Mutations in a minibinder against a Clostridiaceae GNAT family acetyltransferase

A helical tyrosine, offering both a ring to pack against and a hydroxyl for hydrogen bonds, marks the binding site on this GNAT family acetyltransferase from Clostridiaceae. All structures here are computer models, and all effects on binding are predicted from them, not measured.

Target sequence: MNFREANANDVNELVLLFKNLQDMHSENVTNVFNQNIDEYILMDYVSKVISSENYNFYIAEDEKKIIGALEVITIIEKDNPVFKSREYALIDKLIVDNYYRGYGIGSRLIEYAEKDLKSRGIKEIEIYVWEFNKGALNLYEKKGYKTICRRMAKSI

Starting 63-residue minibinder: MKYKVADMTPEEARESLERAVKVFNEGGMSPERAEKDAEILQELYPDFDVWLDEEGRFQARKK

That tyrosine, target Tyr45, hydrogen-bonds to binder Arg33 and Asp37 and lies against binder Phe24, Ile40 and Leu44. Binder Arg19, Arg33 and Glu43 form salt bridges with target Asp38, Glu71 and Lys48, respectively. Each variant mutates the binder, starting from the best design so far, and is compared with that design.

Met8Glu+Lys22Tyr+Met29Leu is predicted to impair binding. Beforehand, loop residue Met8 grazes target Asp38, loop residue Met29 grazes target Asp92 and Tyr128, and Lys22 in helix 1 has no stable partner. The variant cannot be placed reliably, and these sparse contacts do not explain why.

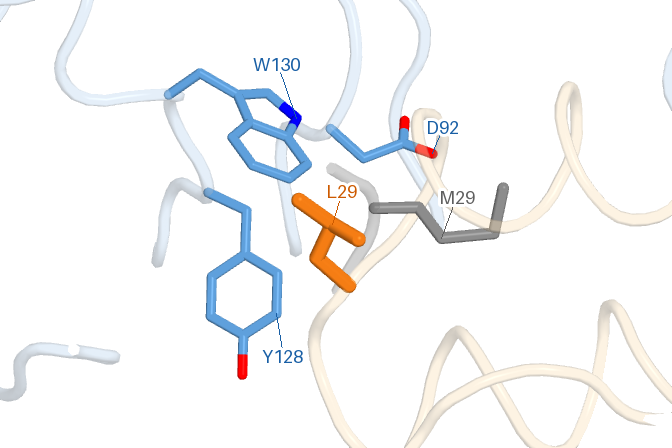
Met29Leu beside target Asp92, Tyr128 and Trp130, with the old side chain gray, the new one orange and target residues blue. Here and below, any dashes link polar atoms that lie close in one sampled model; the text follows the consensus of the predictions, so the two can differ.

Phe24Tyr+Gly28Ser+Lys36Arg reduces predicted binding. Originally, Phe24 in helix 1 meets target Tyr45, the loop backbone at Gly28 hydrogen-bonds to target Trp130, and Lys36 in helix 2 rests on target Tyr55. Each replacement is larger, so crowding is possible, but the new contacts are uncertain.

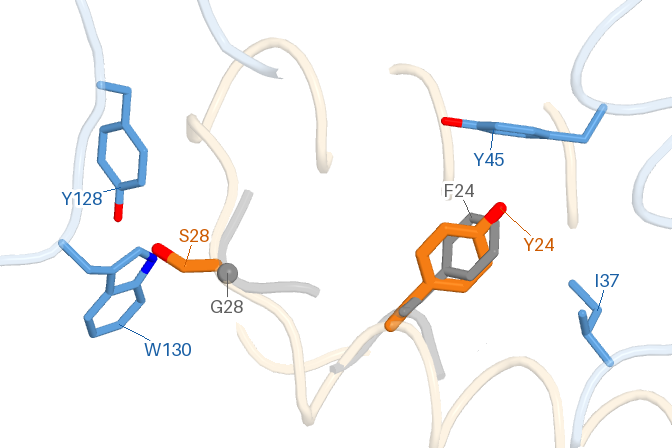
Phe24Tyr+Gly28Ser overlaid on the earlier pose, with target Ile37, Tyr45, Tyr128 and Trp130.

With Tyr3Phe+Glu43Thr, the modelled interface deteriorates. Loop residue Tyr3, which lies against target Tyr40, loses its hydroxyl, and helix 2 loses the charge that pairs with target Lys48. No dependable bound arrangement emerges, and the two effects cannot be separated.

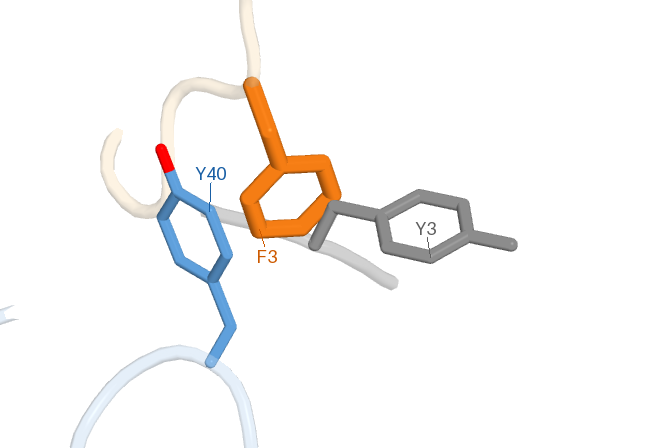
Tyr3Phe overlaid on the earlier pose, beside target Tyr40.

Arg19Lys+Ser30Asp+Lys36Thr is a poorer predicted binder. It alters the partners of target Asp38, Asp92 and Tyr55, respectively, and leaves the binder's position unresolved. Loop residue Ser30 originally hydrogen-bonds to target Asp92, so an aspartate there may introduce repulsion.

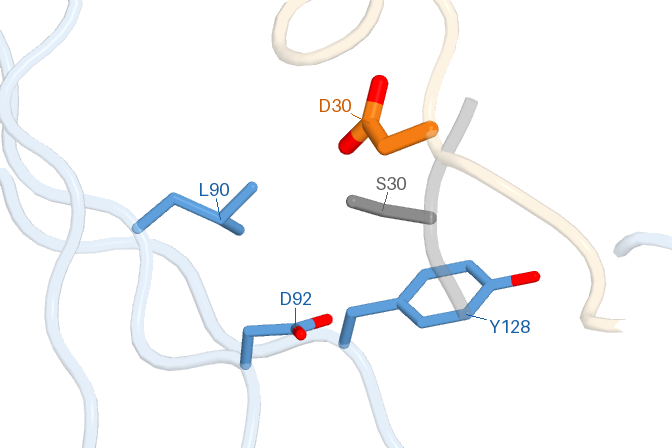
Ser30Asp with target Leu90, Asp92 and Tyr128.

Tyr3Lys is predicted to improve binding greatly and is carried forward. The tyrosine packs against target Tyr40, whereas the lysine only brushes it. Elsewhere, binder Asp37 gains a hydrogen bond to target Tyr55 and binder Lys36 reaches target Asn54, while binder Val23 and Arg33 leave target Phe33 and Tyr55. Loosening the N-terminal loop may let helix 2 settle differently, though the local contacts do not explain so large a gain.

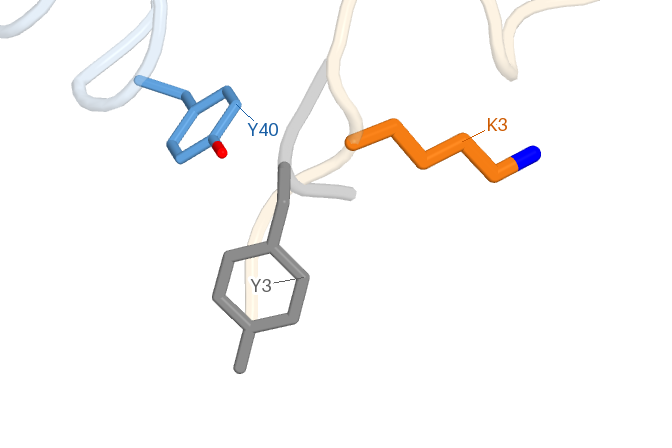
Tyr3Lys beside target Tyr40.

Glu32Pro is predicted to be harmful. Near the start of helix 2, both side chains lie against target Ile75 and Leu90, and binder Arg33 regains its contact with target Tyr55. The contacts offer no clear reason for the decline.

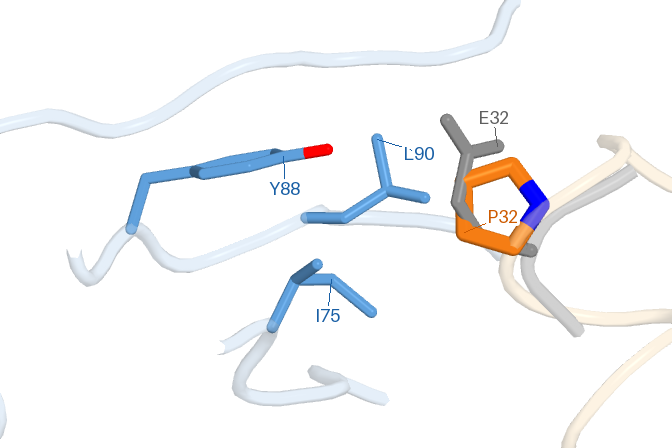
Glu32Pro with target Ile75, Tyr88 and Leu90.

Predicted binding is reduced by Val5Ile. The loop valine skims target Ile41, while isoleucine contacts target Asp44 and adds a backbone hydrogen bond to it. However, binder Ser16, Ala20 and Lys36 lose contacts with target Asp38, Ile37 and Asn54, suggesting that the local gain costs fit elsewhere.

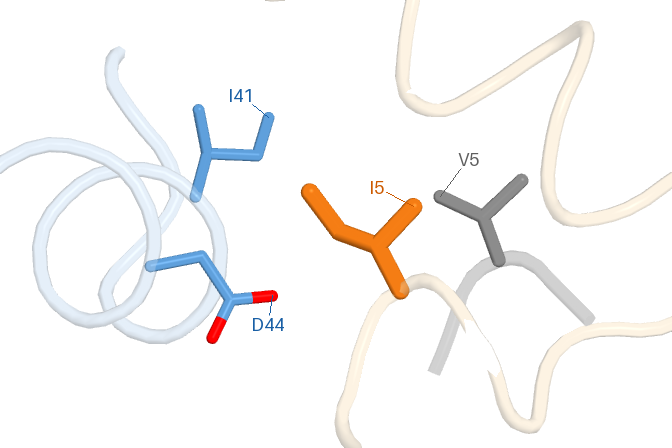
Val5Ile with target Ile41 and Asp44.

Glu26Ala+Ile40Pro is a far poorer predicted binder. Glu26 in helix 1 has no consistent partner, but Ile40 sits against target Tyr45 and Lys48. Proline lacks the backbone hydrogen needed within a helix and may distort helix 2, although the model gives no trustworthy placement.

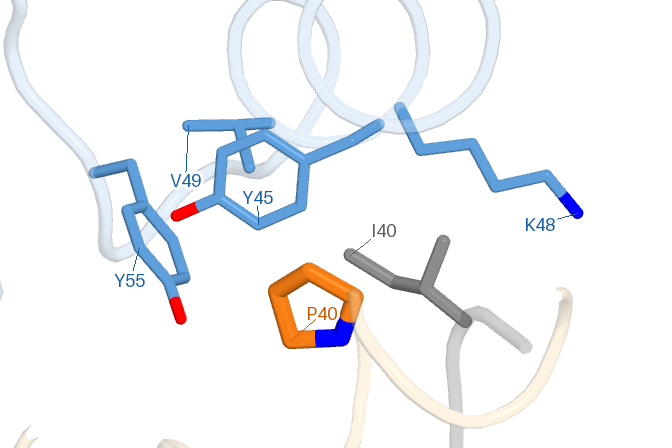
Ile40Pro with target Tyr45, Lys48, Val49 and Tyr55.

The modelled interface deteriorates sharply with Lys4Asn+Leu44Lys. Loop residue Lys4 had rested on target Tyr40, and Leu44 in helix 2 on target Asp44, Tyr45 and Lys48. The new contacts are undefined, but exchanging a hydrophobic side chain for a positive charge near target Lys48 is plausibly costly.

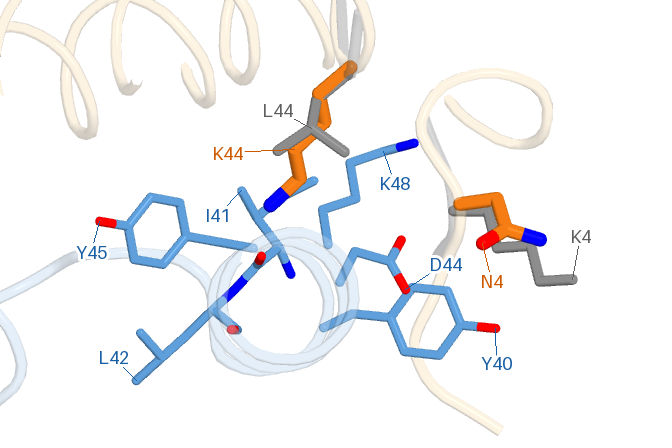
Lys4Asn+Leu44Lys overlaid on the earlier pose, with target Tyr40, Asp44, Tyr45 and Lys48.

Ala20Ile+Lys36Trp is predicted to impair binding severely. Ala20 in helix 1 fits against target Ile37, and Lys36 against target Asn54 and Tyr55. Either replacement may be too bulky, and the variant finds no convincing fit.

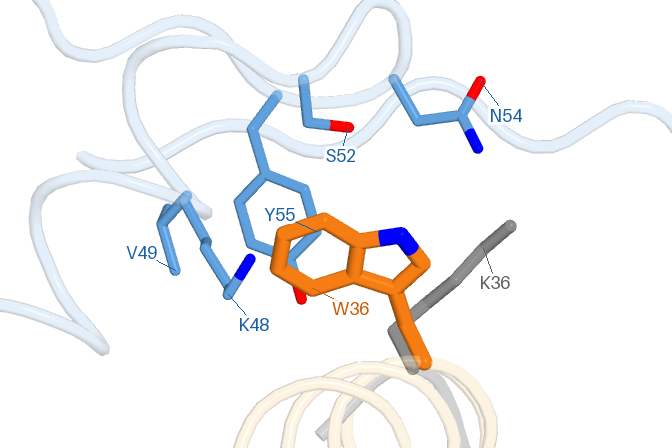
Lys36Trp with target Lys48, Val49, Ser52, Asn54 and Tyr55.

Phe24Met+Gly28Met greatly reduces predicted binding. It removes an aromatic ring from target Tyr45 and adds a side chain where the binder's backbone bonds to target Trp130. Lost packing or a strained loop could be responsible, but the bound geometry is uncertain.

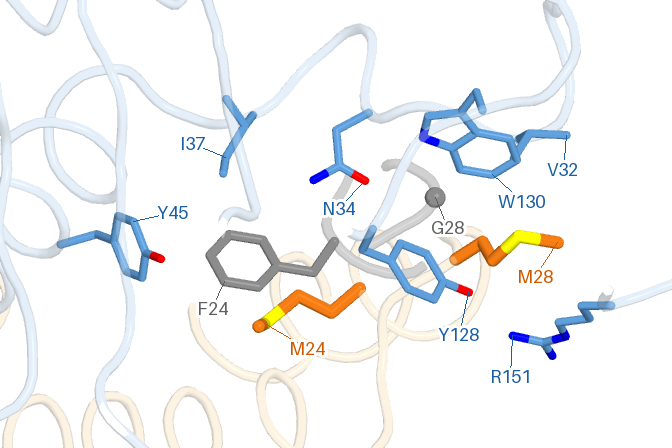
Phe24Met+Gly28Met with target Val32, Ile37, Tyr45, Tyr128 and Trp130.

Arg19Glu+Phe24Leu+Ile40Gln is predicted to be very harmful. The charge facing target Asp38 is reversed, and two hydrophobic partners of target Tyr45 become smaller or polar. Any of these could contribute, and no reliable complex is available to distinguish them.

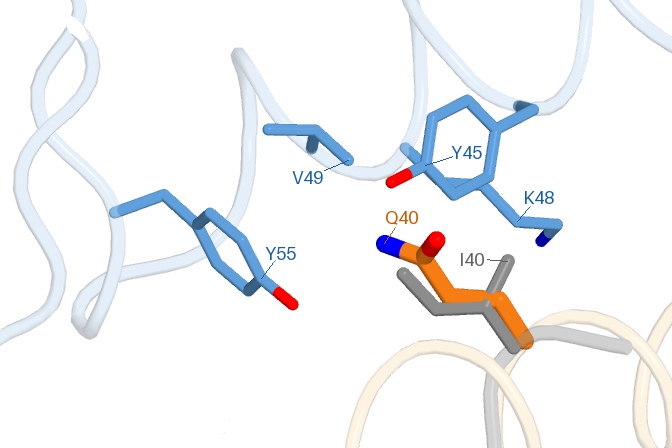
Ile40Gln overlaid on the earlier pose, with target Tyr45, Lys48, Val49 and Tyr55.

Lys2Ile+Lys3Ile+Arg19Leu is a much poorer predicted binder. Both loop lysines touch target Tyr40 only lightly, whereas Arg19 in helix 1 pairs with target Asp38. Losing that salt bridge is a likely contributor, though the variant has no settled position.

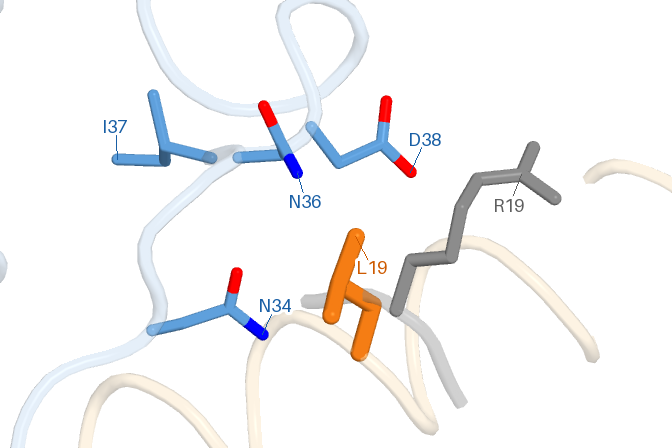
Arg19Leu with target Asn34, Asn36, Ile37 and Asp38.

With Arg19Phe alone, predicted binding is greatly reduced. Phenylalanine cannot form the salt bridge to target Asp38, and the binder no longer docks convincingly. This suggests that arginine matters here, and its loss may also have hurt the combined variants carrying glutamate, leucine or even the similarly charged lysine.

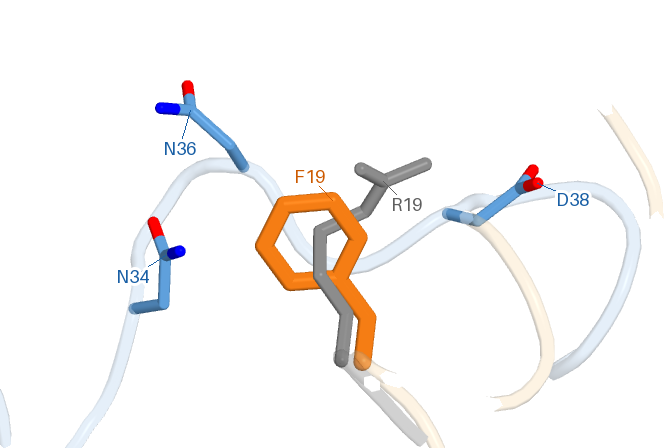
Arg19Phe with target Asn34, Asn36 and Asp38.

With Lys4His+Glu32Pro, the modelled interface improves, and both mutations are kept. His4 preserves the packing against target Tyr40 and adds a hydrogen bond to target Asp44, while Pro32 retains the contacts with target Ile75 and Leu90. Binder Met8 gains target Ile41, and binder Pro31 loses target Tyr128. Because Glu32Pro alone is unfavorable in the same background, the histidine probably supplies the benefit, by itself or in concert with the proline.

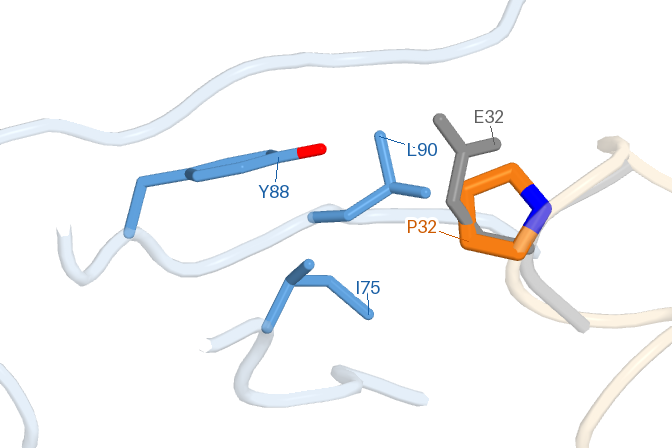
Glu32Pro beside target Ile75, Tyr88 and Leu90.

Ala20Val+Arg33Lys+Tyr45Trp is predicted to be helpful, and all three mutations carry forward. In helix 2, Lys33 keeps arginine's hydrogen bond to target Tyr45 and salt bridges with target Glu71 and Asp92, but no longer lies against target Tyr55 or near the positive target Lys93. Val20 trades target Ile37 for a glancing contact with target Ile41, on which loop residue Trp45 rests as the tyrosine did. Binder His4 and Val5 gain contacts around target Met43 and Asp44, while binder Ser16, Gly28 and Ser30 lose hydrogen bonds. Less repulsion may help, but no single mutation can be credited.

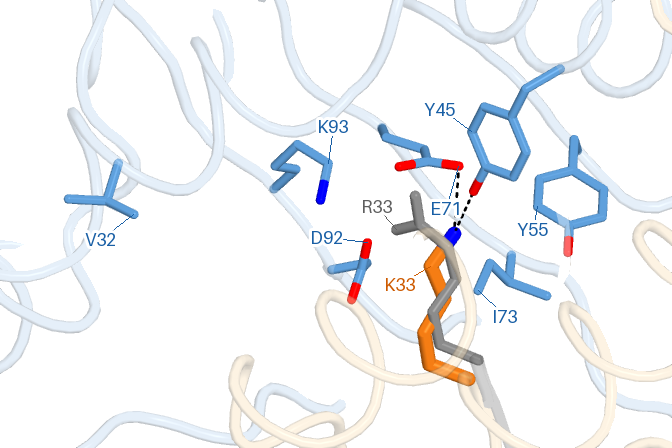
Arg33Lys with target Tyr45, Tyr55, Glu71, Ile73, Asp92 and Lys93.

Gly27Ser+Lys36Ala+Glu43Ala is a better predicted binder and is retained. Ser27 in helix 1 lightly touches target Val29, Thr30 and Val32, where glycine had no lasting contact. Ala36 stays against target Tyr55 and Ile73 but leaves target Ile75, and both it and binder Asp37 gain backbone hydrogen bonds to target Tyr55. Ala43 gives up the salt bridge to target Lys48. The small alanine at position 36 may let helix 2 approach more closely, although its effect is not isolated.

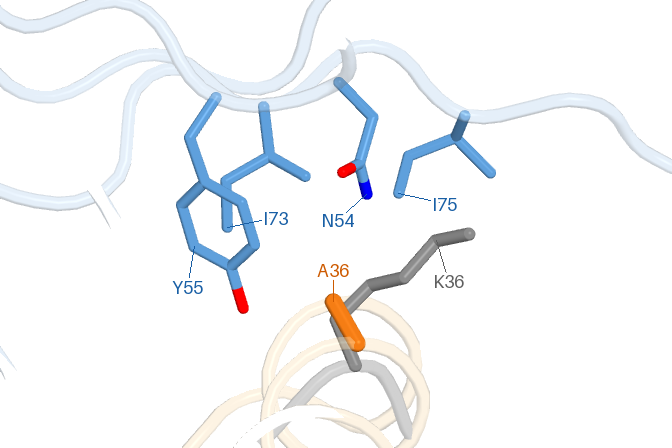
Lys36Ala with target Asn54, Tyr55, Ile73 and Ile75.

The best design overall carries Tyr3Lys+Lys4His+Ala20Val+Gly27Ser+Glu32Pro+Arg33Lys+Lys36Ala+Glu43Ala+Tyr45Trp. It is a far better predicted binder than the starting design, and its interface is modelled with confidence.

Final sequence: MKKHVADMTPEEARESLERVVKVFNESGMSPPKAEADAEILQALWPDFDVWLDEEGRFQARKK

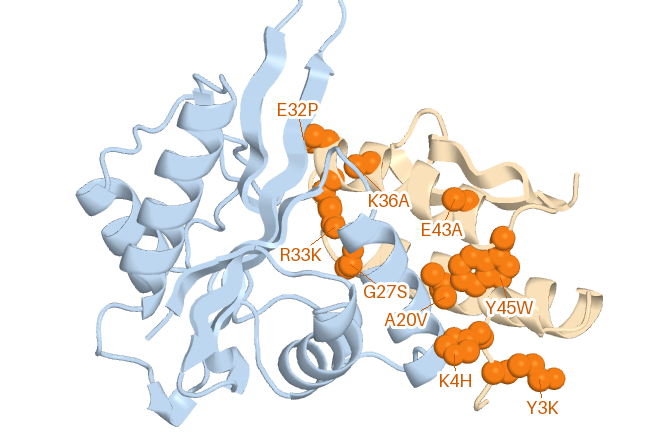
The final complex, with the target pale blue, the binder pale orange and side chains that differ from the start as orange spheres.

The predictions favor a binder that surrounds target Tyr45 with hydrophobic side chains, here Phe24, Ile40 and Leu44, and hydrogen-bonds to it through Lys33 and Asp37. They also favor positive charges facing the target's acids: Arg19 for target Asp38, and Lys33 for target Glu71 and Asp92, even though target Lys93 is again close in the final model. Of these positions, Arg19 has the most direct support.

In the binder's N-terminal loop, the models prefer lysine to tyrosine at position 3, and probably a histidine at position 4 that reaches both target Tyr40 and Asp44. A small residue at position 36 appears to suit target Tyr55, and the salt bridge from position 43 can be spared in that setting. The predictions argue against replacing Arg19 and against Val5Ile or Glu32Pro alone. Less certainly, since the evidence comes from combined mutations, they disfavor replacing binder Phe24, enlarging Gly28, placing a bulky residue at position 36, or putting proline or a polar side chain at position 40 or lysine at position 44.